# A three-helix minibinder against a Pyrobaculum M48 family peptidase

## The covered surface

The binder covered two regions of the target, an M48 family peptidase from Pyrobaculum sp. One was a largely aromatic and aliphatic stretch near the C terminus. The other was a patch of strands and loops where aromatic rings lay among basic side chains. Every structure and binding effect described here was predicted by computation, and none was measured.

Target sequence: MDKVEKILEKYKIYLGVKDVELVVRPYKTRDAFTNLSSSPPTIYLNEHLIDDEEVVEYLILRELIHIKLNMYPPMRYGGLSYAAKFDSILHFFTPKEKVEEIRGKMEKLIEVNRRLRQPLFPPFCGAFWRRLVLREGLLR

Starting binder, 68 residues: SPSGEEILKRIAERNMRENKDKIREKFREAKRETDDPEDLKEMLDEILDNYGLPMPDEVLDDLVEMLQ

Here is the predicted structure of the unmutated complex.
Amino acid sequence: MDKVEKILEKYKIYLGVKDVELVVRPYKTRDAFTNLSSSPPTIYLNEHLIDDEEVVEYLILRELIHIKLNMYPPMRYGGLSYAAKFDSILHFFTPKEKVEEIRGKMEKLIEVNRRLRQPLFPPFCGAFWRRLVLREGLLR
Amino acid sequence: SPSGEEILKRIAERNMRENKDKIREKFREAKRETDDPEDLKEMLDEILDNYGLPMPDEVLDDLVEMLQ
Repeated sequence: MDKVEKILEKYKIYLGVKDVELVVRPYKTRDAFTNLSSSPPTIYLNEHLIDDEEVVEYLILRELIHIKLNMYPPMRYGGLSYAAKFDSILHFFTPKEKVEEIRGKMEKLIEVNRRLRQPLFPPFCGAFWRRLVLREGLLR
Repeated sequence: SPSGEEILKRIAERNMRENKDKIREKFREAKRETDDPEDLKEMLDEILDNYGLPMPDEVLDDLVEMLQ
């Protein structure tokens, strides 16, 4: 947590992003995501990934770039797609080769965690689960 | 003799029936902790997985919508 907050503050300064909230949760499959509609915008990080400093740094940077591009006009975006703008900023801080390496590491960490926690059941079709939810009144 | 798939379906049905009150309580707690539908979806996924009810993404999306 302390290093996560230090990384967050560093890139907030670099990108000129002021108000951001950070939430850490033990997600099954997601690495990170951002709610741009909350006040302040909120970054959600997968608890299973925060022990790897390179991964955390990449994820925080990635999510802050999304906040920057969506909430802090006016960056001059003439002609460039969102993806091109995102990649330009990302690779200024992290070379493309390094990003690919970090993504591969993340995918392996998430897959290992999924396998250790995956139940013995094969996935059943959605219709089975929907009927079960309704029959048992789970949402009441 | 029942198939392996049928046996596993019976186990999932039992898991739901025996734990639905606890699961509902955890769903209410999760809903109070966040108003972000994606965060809620991930929390529901974790709750259900812990009770042996690993639902696919499209079902989780339906659950989030019905709780919102």

Helices 1 and 3 of the binder lay mainly against the C-terminal stretch, from target Phe121 to Leu139. The acidic helix 2 faced target Arg25, Lys28, Arg30 and Arg117. Each variant was made from the running best and compared with it. Mutations always refer to the binder.

## Helix 1 and the basic patch

The first variant combined L8Y, E13Y and E42Q. Leu8 had touched target Phe121, Pro122 and Phe124; Glu13 had met Phe128 and Leu132 and formed a salt bridge with Arg135; Glu42 had rested against Tyr27 and Arg30. Predicted affinity was higher, and this became the running best. Tyr8 added target Leu120, Tyr13 traded the salt bridge for contact with Arg135 and Glu136, and Gln42 reached Phe33. Broader coverage by the rings may have helped, although no mutation was tested alone.

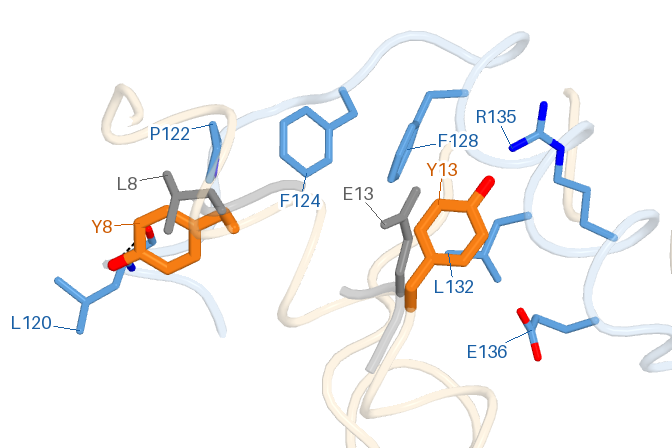
E13Y and L8Y near target Pro122, Phe124, Phe128 and Arg135, with old side chains in gray, new ones in orange and target residues in blue. Only one of the repeated predictions is pictured each time, with dashes for its possible hydrogen bonds; the description keeps to bonds found in a majority of the models.

D36K, E46K and D49E came next. Asp36 had hydrogen-bonded to target Asn35 and touched Tyr44, Glu46 had paired with Arg117, and Asp49 had leaned on Lys28. Together they were predicted to impair binding severely, and the binder could not be placed reliably. Two acids turned into lysines beside a basic surface suggested charge repulsion.

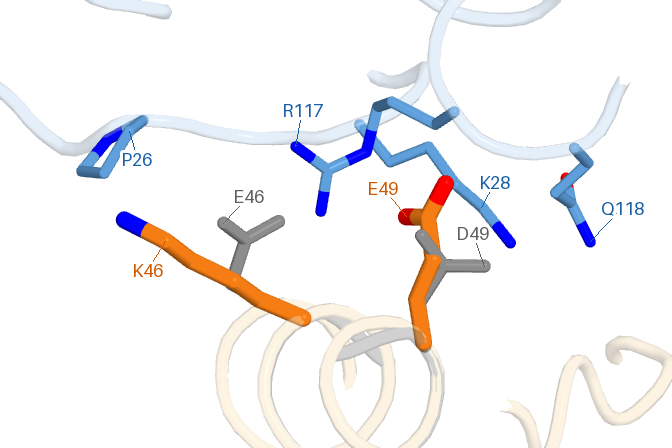
D49E and E46K near target Lys28 and Arg117, with the variant overlaid on the earlier pose.

E5F and E38W replaced two acids with aromatics. Glu5 had touched target Phe124, while Glu38 had contacted Phe33 and formed a salt bridge with Arg30. The result was a large predicted loss, with no dependable docking arrangement. Removing the Arg30 pairing or crowding that site could have been responsible, but Phe5 could not be excluded.

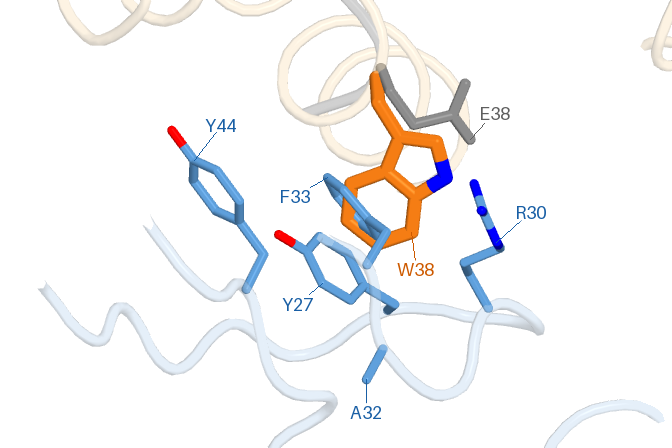
E38W near target Arg30 and Phe33, with the variant superimposed on the earlier pose.

## The C-terminal stretch and its flanks

V59H changed a helix 3 residue that sat against target Gly126 and Trp129. Predicted affinity was lower. His59 kept both neighbors and hydrogen-bonded to the Gly126 backbone, but binder Tyr13 and Arg17 lost their contacts with target Glu136. The larger, polar ring may have shifted the binder enough to outweigh the new bond.

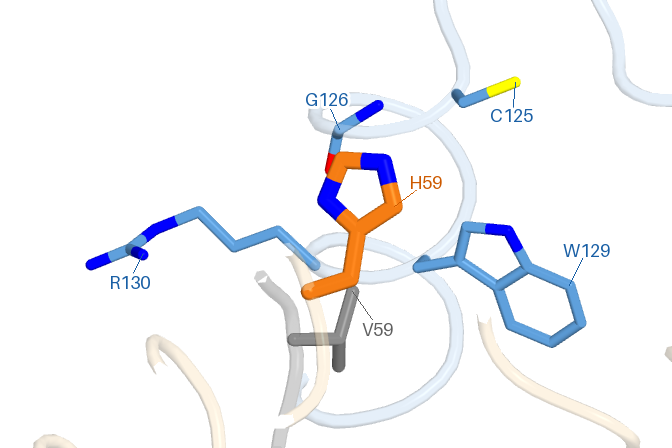
V59H beside target Gly126, Trp129 and Arg130.

R24W and D39W were tested together. Arg24 had hydrogen-bonded to the backbone of target Gly137 and Leu138. Asp39 had lain against Phe33 and Tyr44, with a salt bridge to Arg25 and a hydrogen bond to Tyr27. This variant was expected to be a much weaker binder, and its position on the target was uncertain. Tryptophan probably could not reproduce either set of polar bonds.

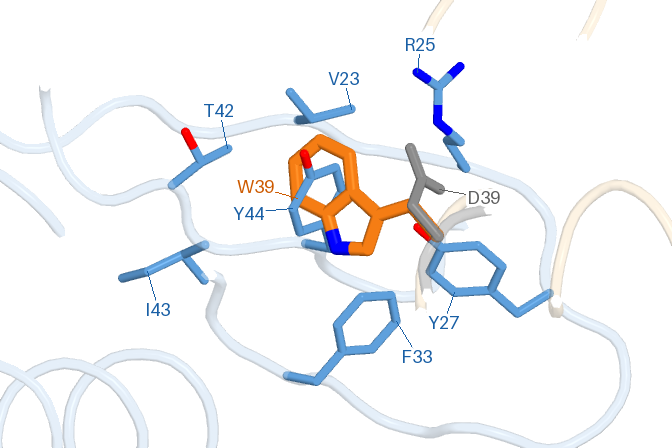
D39W among target Arg25, Tyr27, Phe33 and Tyr44, with the variant laid over the earlier pose.

M16K altered a helix 1 residue nestled among target Leu132, Glu136 and Leu138. This single mutation was predicted to weaken binding greatly, leaving no trustworthy model of the complex. Although Glu136 offered an opposite charge, the cost of placing a lysine between two leucines probably dominated.

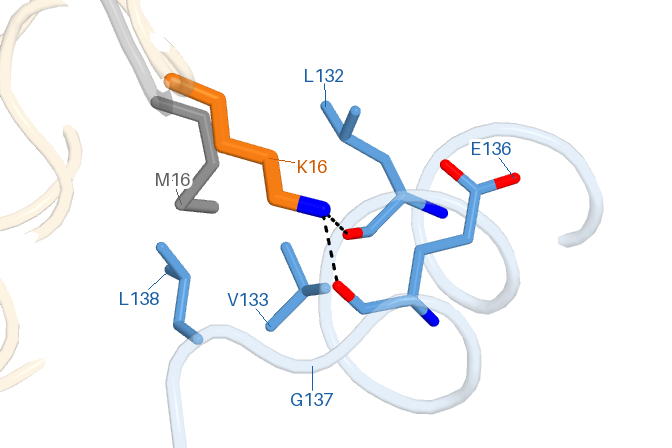
M16K near target Leu132, Glu136 and Leu138.

The next variant carried A12P and D62S. Ala12 had touched target Phe128 and Trp129, and Asp62 had formed a salt bridge with Arg130. The pair was predicted to improve binding and was carried forward. Pro12 also reached target Phe121, Phe124 and Leu132, and Ser62 hydrogen-bonded to Arg130, while binder Glu5 and Tyr8 lost touch with Phe124. Proline usually strains a helix, but its ring may have filled this aromatic hollow better than alanine did. The two contributions were not separated.

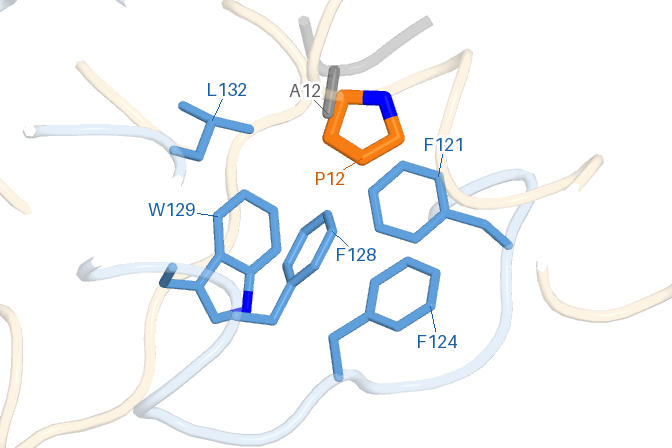
A12P among target Phe121, Phe124, Phe128, Trp129 and Leu132.

M16L, M43Q and N50D followed. Met16 still lay among target Leu132, Glu136 and Leu138, Met43 touched Arg25, and Asn50 hydrogen-bonded to Arg117. Predicted affinity was far lower, and no reliable binding mode emerged. Leucine preserved hydrophobicity at position 16, so methionine's unbranched shape may have mattered too, though either of the other mutations could have caused the loss.

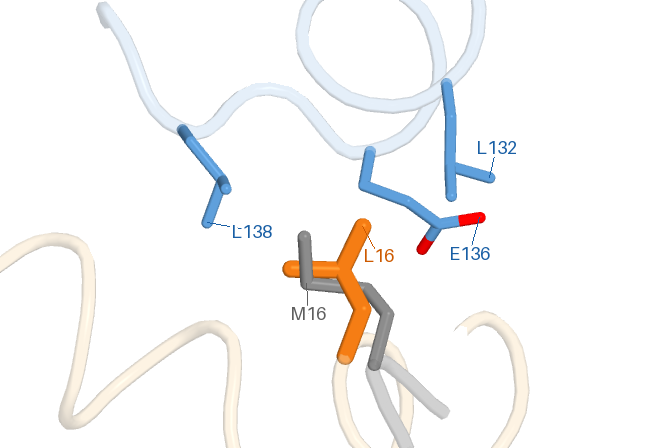
M16L beside target Leu132, Glu136 and Leu138.

## The loop and helix 2 against the strands

D36Y changed the loop before helix 2, where Asp36 had hydrogen-bonded to target Asn35 and touched Tyr44. It gave a predicted gain and joined the running best. Tyr36 spread across target Phe33, Thr34, Asn35 and Tyr44 and hydrogen-bonded to the Thr34 backbone. Binder Glu46 also gained contact with target Pro26 and a bond to the Lys28 backbone. A broad ring with a polar tip apparently suited this partly aromatic strand surface better than a short acid.

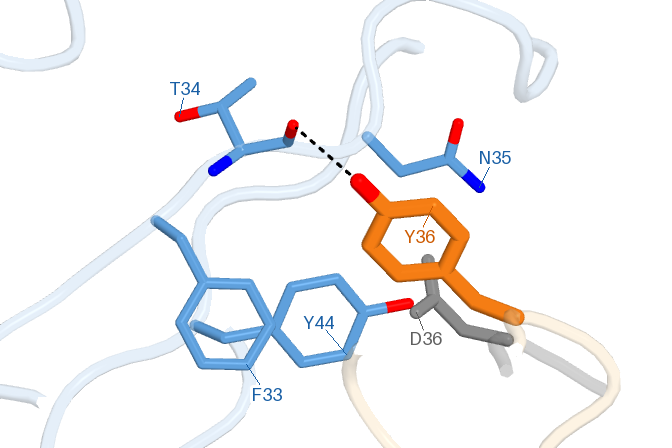
D36Y against target Phe33, Thr34, Asn35 and Tyr44.

D39E, Q42A and E46I all lay in helix 2. Asp39 had bonded to target Arg25 and Tyr27, and Gln42 had touched Tyr27, Arg30 and Phe33. Glu46 had engaged Pro26, Tyr27, the Lys28 backbone and Arg117. A large predicted loss followed. Glu39 retained the aspartate's contacts, but Ala42 met only target Phe33 and Asn35, and Ile46 only Phe33. The helix seemed to have shifted, plausibly because the polar anchors at position 46 were gone.

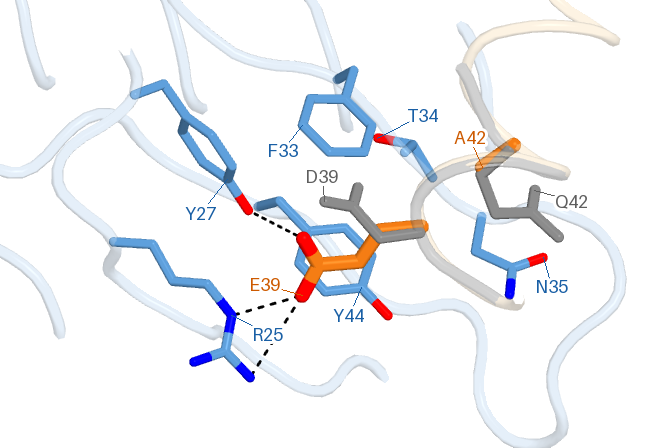
D39E and Q42A near target Arg25, Tyr27, Phe33 and Asn35, with the old binder overlaid on the new pose.

D39E was also tried with Y8W and K20Y. Asp39 had held target Arg25 and Tyr27, Tyr8 had touched Phe121 and Pro122, and Lys20 had contacted Leu138 and bonded to the Glu136 backbone. The combination was predicted to impair binding sharply, and the docking was too uncertain to interpret. Added bulk in helix 1 or loss of the lysine's bond could have contributed. Both variants containing Glu39 fared poorly, but neither isolated it.

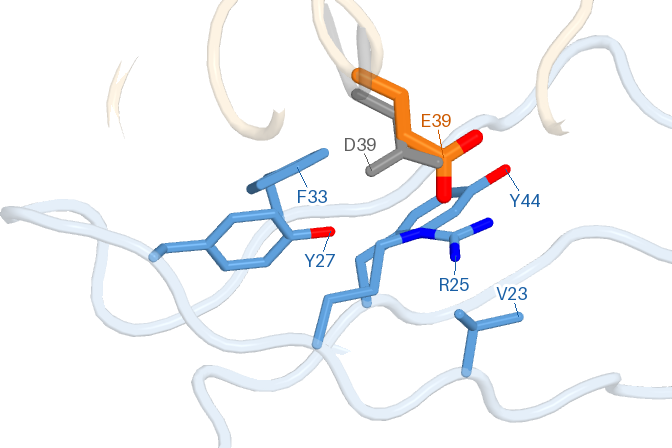
D39E near target Arg25, Tyr27 and Tyr44, with the variant superimposed on the earlier pose.

M43I replaced a methionine whose only target partner was Arg25. The variant was expected to be a weaker binder. Ile43 still touched Arg25 and binder Asp49 gained contact with target Arg117, but binder Glu46 lost Pro26 and its bond to the Lys28 backbone. Isoleucine branches close to the main chain and may have altered how helix 2 was seated.

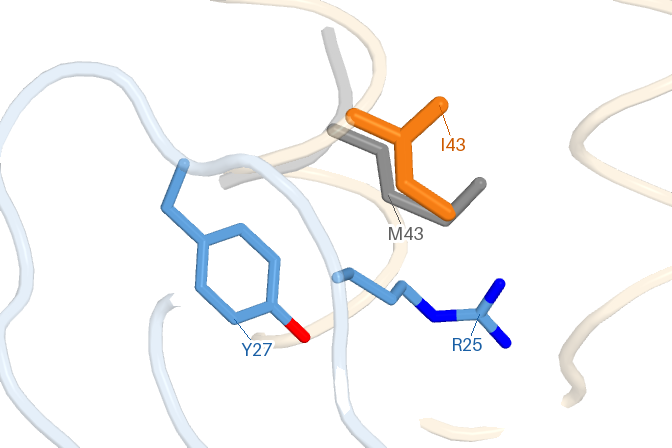
M43I beside target Arg25 and Tyr27.

## Helix 1 and the edges of the interface

K9M, R24Q and D45Q each removed a charge. Lys9 had lain along target Phe124 and Phe128, Arg24 had bonded to the Gly137 and Leu138 backbone, and Asp45 had paired with Lys28. Predicted affinity was much lower, with no credible placement of the binder. Glutamine may have been too short to replace Arg24, and at position 45 it could not form a salt bridge.

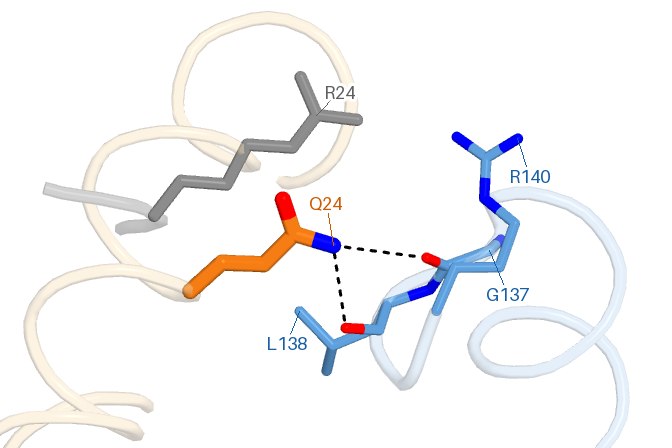
R24Q near target Gly137, Leu138 and Arg140.

E33L was paired with S62N. Glu33 had made a salt bridge and a backbone hydrogen bond with target Arg25, while Ser62 by then only grazed Arg130. Predicted affinity was essentially unchanged, and the running best was retained. Leu33 and Asn62 made only marginal contact with those arginines. Binder Glu58 exchanged a backbone bond to target Arg130 for a salt bridge, and binder Asn50 lost its bond to Arg117. The Glu33 pairing appeared dispensable, unless these changes offset one another.

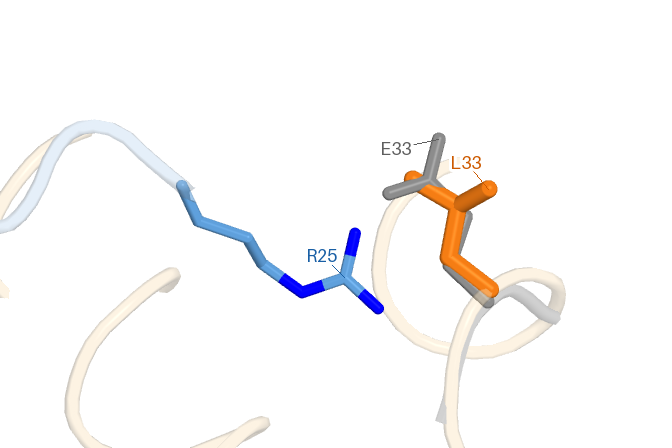
E33L beside target Arg25.

Y13L and R17P fell one helical turn apart. Tyr13 had covered target Phe128, Leu132, Arg135 and Glu136, whereas Arg17 had just brushed Glu136. They were predicted to weaken binding markedly, and the modelled complex was unreliable. Leucine offered less surface than tyrosine, and a second proline may have distorted helix 1.

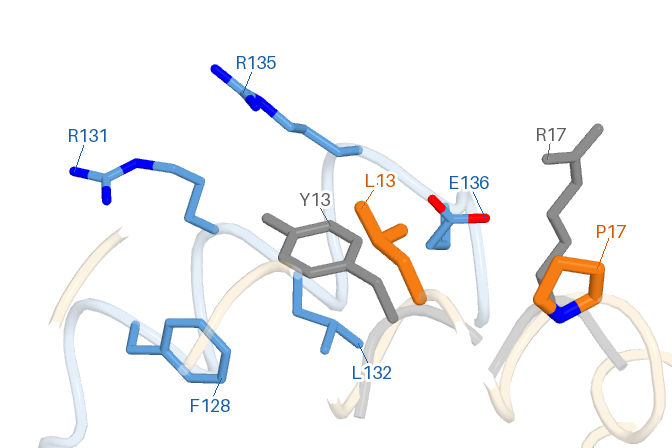
Y13L and R17P near target Phe128, Leu132, Arg135 and Glu136, with the variant laid over the earlier pose.

Another variant combined F27L, Q42E and S62E. Binder Phe27 had touched target Leu138 and Leu139, Gln42 had met Tyr27, Arg30 and Phe33, and Ser62 had skimmed Arg130. The predicted loss was large. Glu42 hydrogen-bonded to target Thr29 and the Arg30 backbone, and Glu62 paired with Arg130. However, Leu27 no longer reached Leu139, and binder Tyr36 lost target Phe33 and Thr34. The new polar bonds apparently did not compensate for the lost packing.

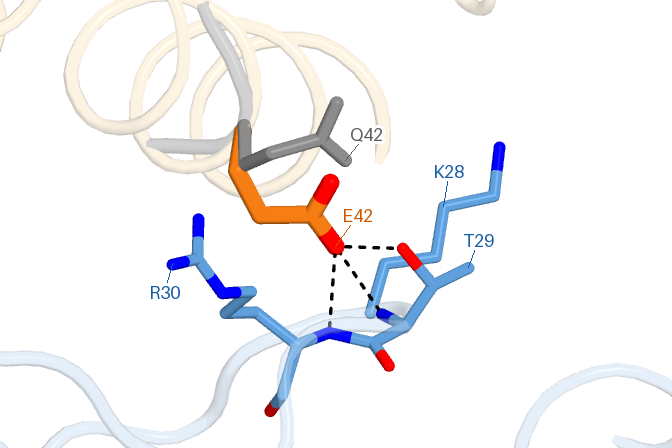
Q42E near target Lys28, Thr29 and Arg30, with the old binder overlaid on the new pose.

## The interface as a whole

The best design overall carried L8Y, A12P, E13Y, D36Y, E42Q and D62S. Its predicted affinity was far higher than that of the starting binder, and its interface was modelled with confidence.

Final sequence: SPSGEEIYKRIPYRNMRENKDKIREKFREAKRETDYPEDLKQMLDEILDNYGLPMPDEVLDSLVEMLQ

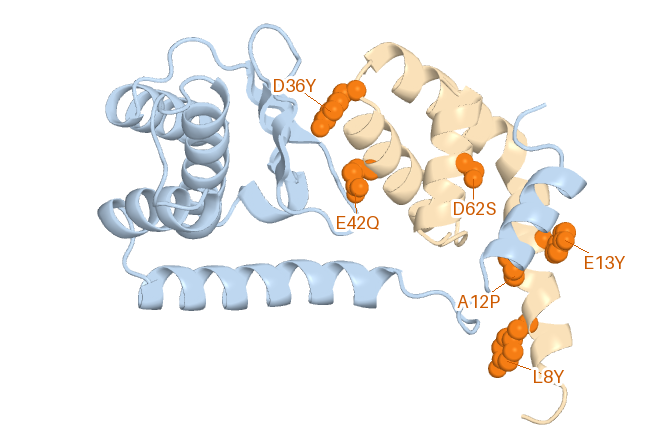
The whole final complex, with the target in pale blue, the binder in pale orange and side chains that differ from the start as orange spheres.

Against the target's C-terminal stretch, the predictions favored close, largely nonpolar packing: methionine at binder position 16, compact valine at 59 and, on evidence from combined mutations, rings at 8, 12, 13 and 27. Binder Lys20 and Arg24 supplied bonds to the target backbone there. Against the strands, the predictions favored tyrosine at 36 and methionine at 43. They also supported keeping binder acids at 38, 39, 45 and 46 opposite the target's basic residues, although none was tested alone.

The predictions argued against lysine at 16, histidine at 59 and isoleucine at 43. Less directly, they disfavored positive charge facing the basic patch, bulky aromatics in place of polar anchors, and new hydrogen bonds or salt bridges gained at the expense of existing packing.